# Side-chain edits in a minibinder against a MarR family regulator

The target was a MarR family DNA-binding transcriptional regulator from Pseudomonadota.

Target sequence: MGPLDSYLPYLLNRAGARIATAFGEEMRPLGASLQIWRVLAALQERDGQRMGDLSATTSIEVSTLTRLVDQMEKKDLVARRRDPDDARAVALFVTAAGRRLTRRIVPIAERYERIALKGFAPAEAEALRAALKRLYTNMEELQG

Starting binder sequence: SKEELRRMIAAAEREERKYRREMERLIRKIRAEGEGDDADDDIADVREQYGNLFRWLAQYLMELRKELAQ

Computed backbone of the complex, before any changes:
Amino acid sequence: MGPLDSYLPYLLNRAGARIATAFGEEMRPLGASLQIWRVLAALQERDGQRMGDLSATTSIEVSTLTRLVDQMEKKDLVARRRDPDDARAVALFVTAAGRRLTRRIVPIAERYERIALKGFAPAEAEALRAALKRLYTNMEELQG
Amino acid sequence: SKEELRRMIAAAEREERKYRREMERLIRKIRAEGEGDDADDDIADVREQYGNLFRWLAQYLMELRKELAQ
């Protein structure tokens, strides 16, 4: 067993926790949590997702996501509507207020990424992103 | 060597205590600054993220302690 500072799961989780908590603290005064941001970001990329699709996209369990969406609806950040492609289904859409909140959060997210990558050469940062994507893909293939 | 394993175990235990104190401090800050469902959601998120870290530290410690016992 190698030293702790070479143990990959520890490295990934300690870095992730530090970034997430710092970002979350900055977003809290805006009325947003990290989970709210994950939903807004997913809908910004593809609006009108059903709960099952949104659960997969955000990696938030369906029961938790349902409560979170109820909360977001009370804040007028999202709205449930009938799916335009299947009137029997309900899809989630970002409201004007949700889009305004997203525009406030994006600069914060960009700033925290710059802080996290301070001192990285551009090629080094791109290599890191590629490595993390490969790691995720390798672990996804383990499912069977 | 066994002496090296003991040093590694002690270091990992110090890291675990450090992160538990950090998590507890952050939870106290959230409770002091907010209320209701928003604060509860933020606290749950903090506990989940630090919980993942603690599980991997526990796994690392378990492996070292097994090796030390051999």

All structures were predicted, and every binding outcome was inferred from them rather than measured.

## Design 1

Two binder edits, alanine 12 to isoleucine and lysine 29 to glutamate, were predicted to destabilize the complex severely. Ala12 had grazed target Leu4, and Lys29 had formed a salt bridge with target Glu25. The edited binder could not be placed reliably. Crowding at position 12 or repulsion between the glutamates may have been responsible, and the starting design was retained.

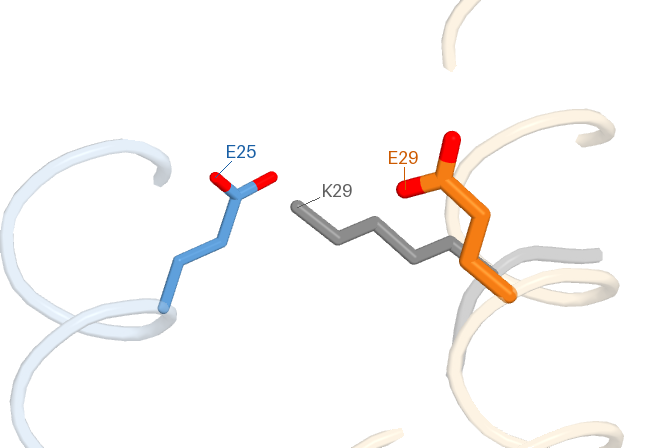
Lysine 29 to glutamate near target Glu25, with the old side chain gray, the new one orange and the target blue. Throughout, dashed lines are the polar contacts of just the one model drawn; the text goes by what most predictions agree on, which may be fewer bonds.

## Design 2

Changing binder glutamine 49 to threonine had an essentially neutral predicted effect. The shorter side chain rested against target Ala17 instead of Ala20, apparently trading one small nonpolar contact for another. The edit was not kept.

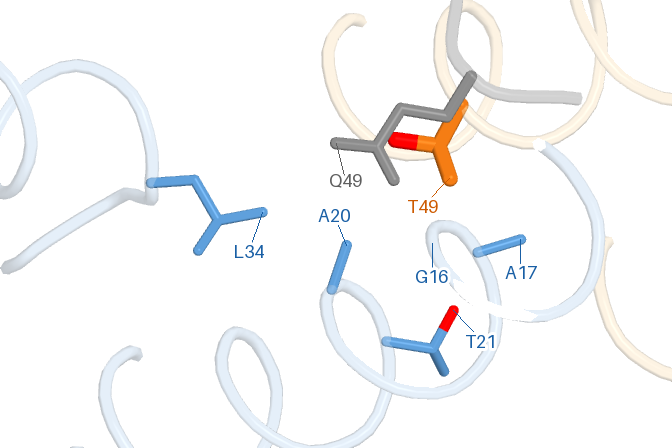
Glutamine 49 to threonine, with target Ala17 and Ala20.

## Design 3

The binder edit tryptophan 56 to alanine was predicted to stabilize the complex. Tryptophan had lain against target Tyr7 and Pro9, whereas alanine reached only Pro9. Elsewhere, binder Tyr19 gained packing against target Arg14, and binder Asp45 gained a hydrogen bond to the backbone of target Gln35. Removing the bulky ring may have let both helices settle more favorably. This became the best design so far.

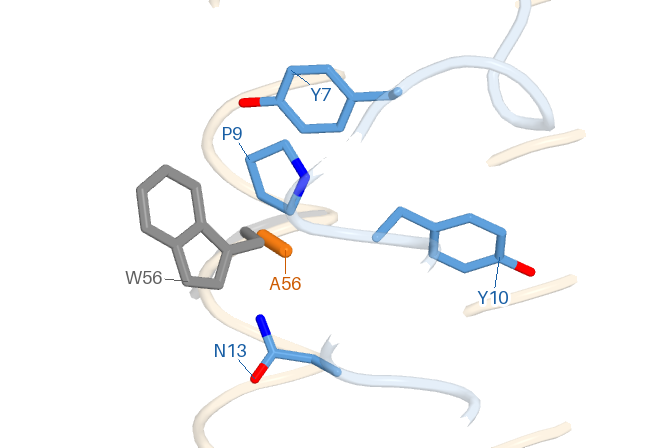
Tryptophan 56 to alanine, with target Tyr7 and Pro9.

## Design 4

Together, binder isoleucine 30 to glutamine and aspartate 42 to tyrosine were expected neither to help nor to hurt. Gln30 kept the packing against target Arg28 and added a hydrogen bond. Tyr42 gave up a salt bridge to that arginine, but covered target Gly24, Glu25 and Arg28 and hydrogen-bonded to the Thr21 backbone. Losses elsewhere, including the salt bridge from binder Asp41 to target Arg67, may have offset these gains. Neither edit was kept.

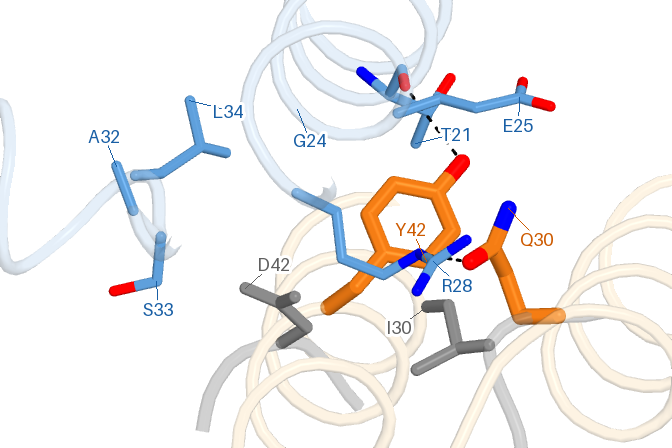
Isoleucine 30 to glutamine and aspartate 42 to tyrosine, with target Thr21, Gly24, Glu25 and Arg28.

## Design 5

For binder tyrosine 60 to isoleucine with glutamate 63 to tryptophan, the predicted effect was strongly negative. Tyr60 had nestled among target Met1, Pro3, Leu4 and Tyr7 while hydrogen-bonding to the Gly2 and Leu4 backbone. Binder Glu63 had contacted target Met1. No dependable arrangement of the complex emerged, possibly because isoleucine offers neither a ring nor a hydroxyl, although the tryptophan could also have interfered. Both edits were dropped.

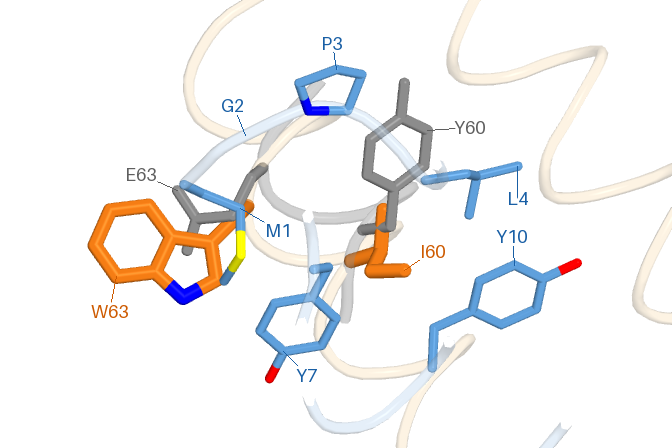
Tyrosine 60 to isoleucine and glutamate 63 to tryptophan, with target Met1 through Leu4 and Tyr7.

## Design 6

Editing binder lysine 29 to arginine and tyrosine 60 to glutamine was expected to hurt greatly. Arg29 preserved the salt bridge to target Glu25 but approached the like-charged target Arg28. Gln60 still met target Met1 and Tyr7, but lost the Pro3 and Leu4 packing and the backbone hydrogen bonds. Either edit could have contributed, and neither was kept.

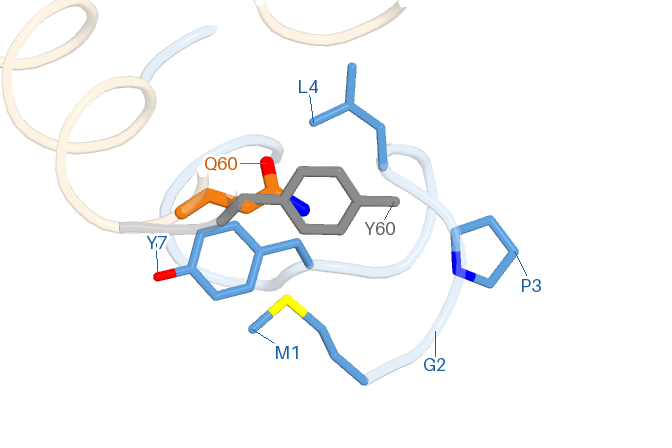
Tyrosine 60 to glutamine, with target Met1 through Leu4 and Tyr7.

## Design 7

The binder edits glutamate 15 to alanine and aspartate 37 to glutamate left predicted stability about the same. Ala15 gave up packing against target Leu4 and a hydrogen bond to target Tyr10, while Glu37 lost a hydrogen bond and most contact with target Gln71. These interactions therefore seemed dispensable. The edits were not carried forward.

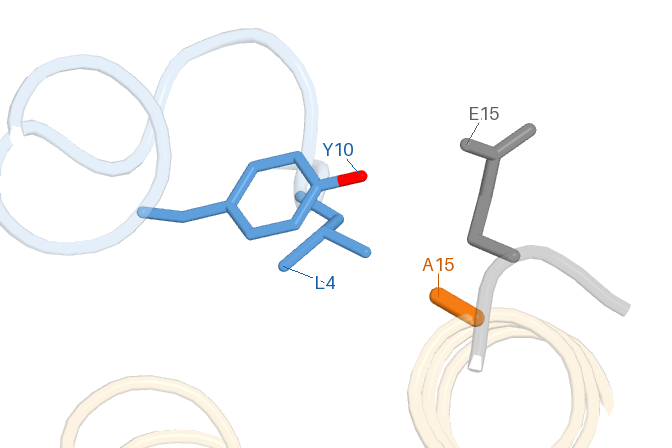
Glutamate 15 to alanine, with target Leu4 and Tyr10.

## Design 8

Little predicted change followed from editing binder tyrosine 19 to histidine. The smaller ring stayed against target Arg14 and added a hydrogen bond to target Tyr10, suggesting that either polar aromatic suited the site. Tyrosine was retained.

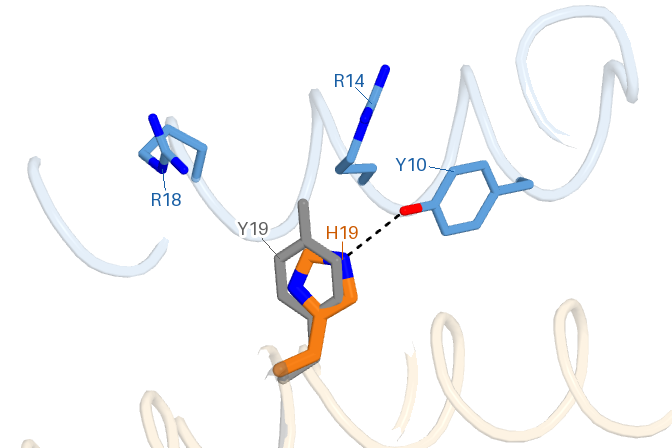
Tyrosine 19 to histidine, with target Tyr10, Arg14 and Arg18.

## Design 9

On its own, binder alanine 12 to valine was predicted to destabilize the complex sharply. Valine pressed against target Leu4, which alanine had only brushed, and binder Met8 and Ala11 gained contact with target Pro3. However, binder Tyr60 lost its packing with target Met1 and its hydrogen bond to target Gly2, and binder Tyr19 lost packing with target Arg14. The branched side chain may have shifted the target's N-terminal segment, a reading also consistent with the isoleucine in design 1. Alanine was retained.

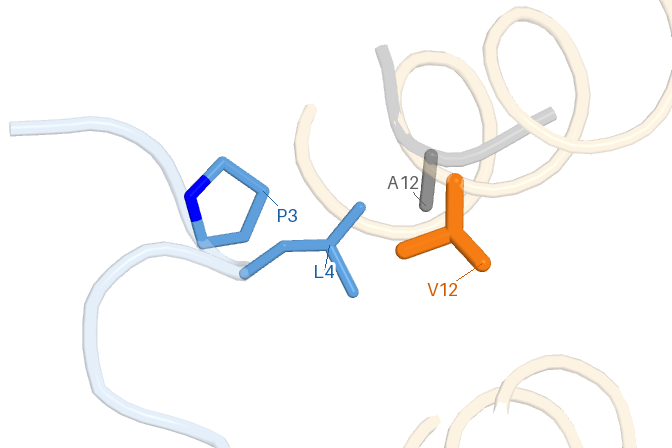
Alanine 12 to valine, with target Pro3 and Leu4.

## Design 10

Combining binder glutamate 33 to tryptophan with tyrosine 60 to arginine had a large negative predicted effect. The edits removed a salt bridge to target Arg28 and put a charge where tyrosine had met the target's largely nonpolar N-terminus. The binder's placement became too uncertain to assign new contacts, and the pair was discarded.

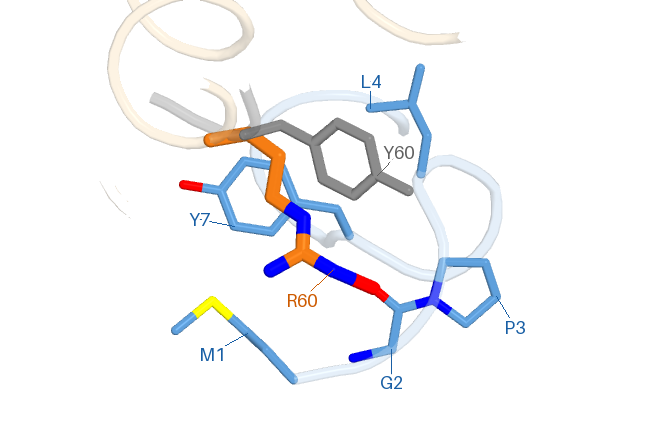
Tyrosine 60 to arginine, with target Met1 through Leu4 and Tyr7.

## Design 11

Binder glutamate 15 to phenylalanine and glutamate 63 to proline were together expected to hurt. Phe15 remained against target Leu4 without the hydrogen bond to target Tyr10, and Pro63 scarcely reached target Met1. Because losing that bond had been tolerated in design 7, the ring's bulk or proline's tendency to disrupt helices seemed likelier causes. Both edits were dropped.

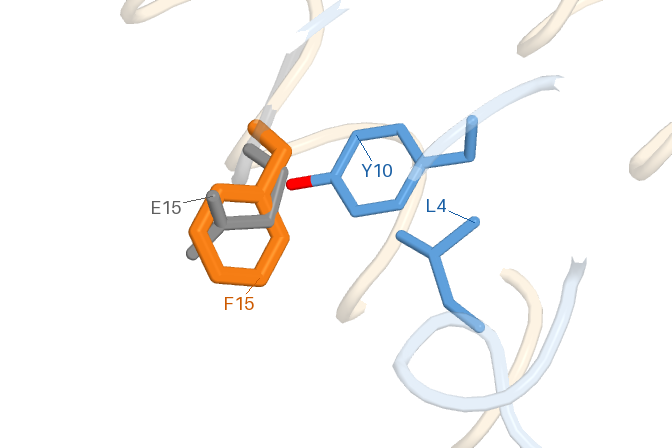
Glutamate 15 to phenylalanine, with target Leu4 and Tyr10.

## Design 12

The predicted effect of binder leucine 53 to tryptophan was strongly negative. Leucine had fitted against target Tyr10, Asn13 and Arg14. Tryptophan exchanged Asn13 for target Ala17, and binder Tyr19 lost its packing with Arg14. The indole was probably too large for this shared surface, and leucine stayed.

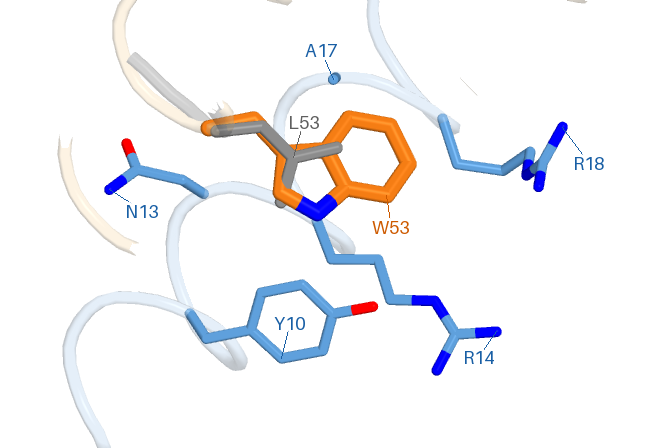
Leucine 53 to tryptophan, with target Tyr10, Asn13, Arg14 and Ala17.

## Design 13

Changing binder leucine 57 to phenylalanine and tyrosine 60 to isoleucine was predicted to destabilize the complex greatly. Leu57 had sat against target Leu4 and Tyr10, beside the patch held by binder Tyr60. As in design 5, which shared the isoleucine, no trustworthy binding geometry was found. This implicated the loss of tyrosine without clearing the phenylalanine. Neither edit was kept.

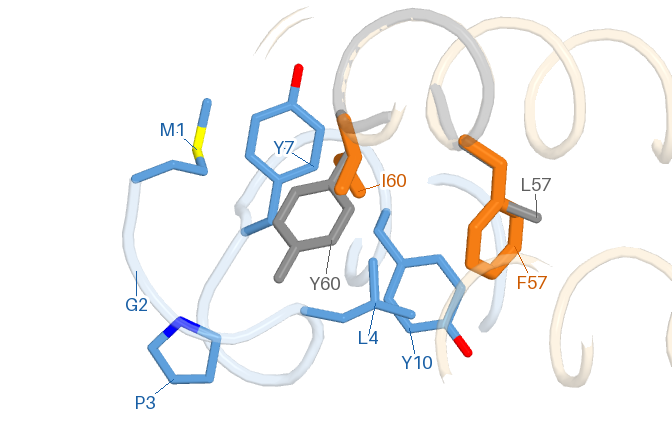
Leucine 57 to phenylalanine and tyrosine 60 to isoleucine, overlaid on the earlier design's pose, with target Met1 through Leu4, Tyr7 and Tyr10.

## Design 14

Pairing binder aspartate 45 to alanine with alanine 56 to methionine was expected to hurt severely. Ala45 lost the packing against target Leu34 and Gln35 and the hydrogen bonds to Gln35. Met56 extended beyond target Pro9 to Tyr7 and Tyr10, while binder Tyr60 lost contact with target Pro3. Renewed crowding at position 56 would agree with design 3, but the missing hydrogen bonds offered another explanation. The pair was discarded.

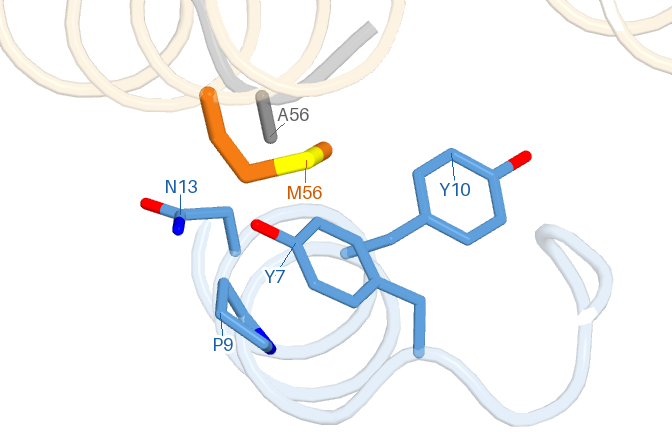
Alanine 56 to methionine, with target Tyr7, Pro9 and Tyr10.

## Design 15

Binder aspartate 41 to asparagine and aspartate 42 to serine together had a positive predicted effect. Asn41 kept the hydrogen bond to target Gln71 but lost the salt bridge to target Arg67. Ser42 gave up the bridge to target Arg28 and only skimmed Arg28 and Ser33. Meanwhile, binder Glu48 gained a salt bridge with target Arg38. The contacts did not fully explain the gain, which may have reflected less repulsion within the binder's aspartate-rich stretch. With both edits, this became the best design so far.

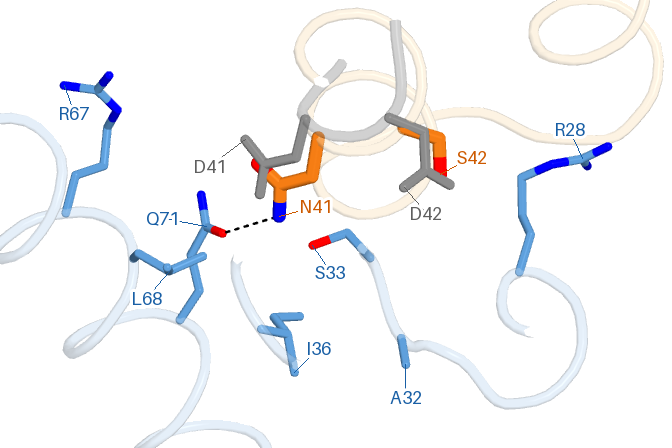
Aspartate 41 to asparagine and aspartate 42 to serine, with target Arg28, Ser33, Arg67 and Gln71.

## Design 16

Editing binder glutamine 49 to isoleucine was expected to make little difference. Isoleucine kept contact with target Ala17 and Ala20 and also reached Thr21. As with threonine earlier, the position appeared tolerant, and the edit was not kept.

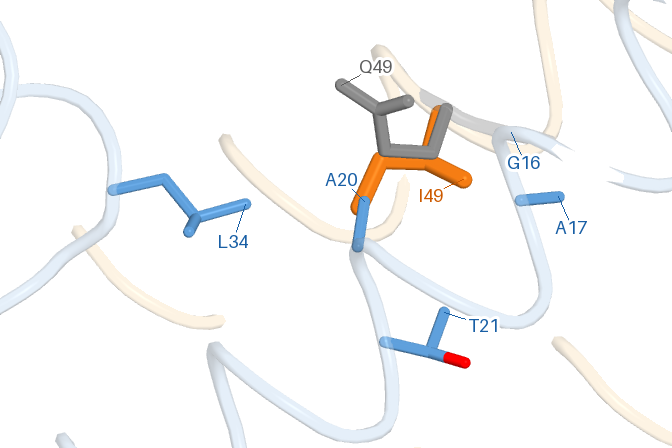
Glutamine 49 to isoleucine, with target Ala17, Ala20 and Thr21.

## Final design and target preferences

Design 15 was the best overall, carrying tryptophan 56 to alanine, aspartate 41 to asparagine and aspartate 42 to serine. Its interface was modelled with confidence, and its predicted binding was far better than that of the starting design.

Final binder sequence: SKEELRRMIAAAEREERKYRREMERLIRKIRAEGEGDDADNSIADVREQYGNLFRALAQYLMELRKELAQ

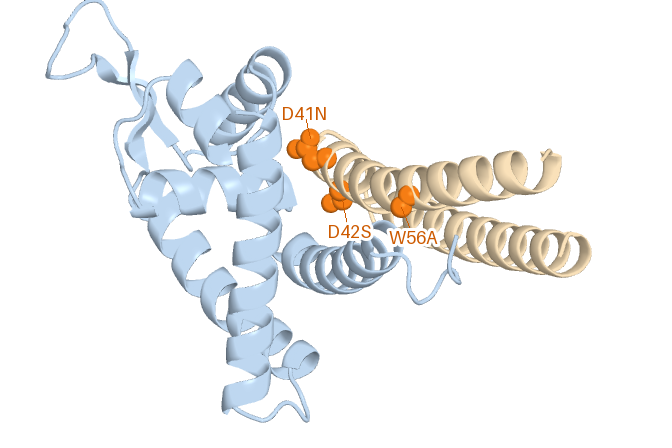
The final complex, with the target pale blue, the binder pale orange and side chains differing from the start as orange spheres.

The predictions favored a close, largely nonpolar fit from target Met1 to Arg14, supplied by binder Leu53, Leu57 and Tyr60, with tyrosine or histidine at position 19. Tyr60 combined ring packing with backbone hydrogen bonds, and every design replacing it fared far worse, although each included a second edit. Alanine was favored at binder positions 12 and 56. Extra bulk there or at 53 was disfavored even when it created new contacts.

Across the polar part of the site, the favored binder paired its Lys29, Glu33, Asp38 and Glu48 with target Glu25, Arg28, Lys75 and Arg38, respectively, and kept its Asp45 hydrogen-bonded to the target backbone. Neutral polar side chains at binder positions 41 and 42 were jointly preferred to two aspartates, while position 49 accepted glutamine, threonine or isoleucine. On the weaker evidence of paired edits, the predictions also argued against reversing the charge at 29, removing the carboxylate at 33 or 45, and placing proline in the helix at 63.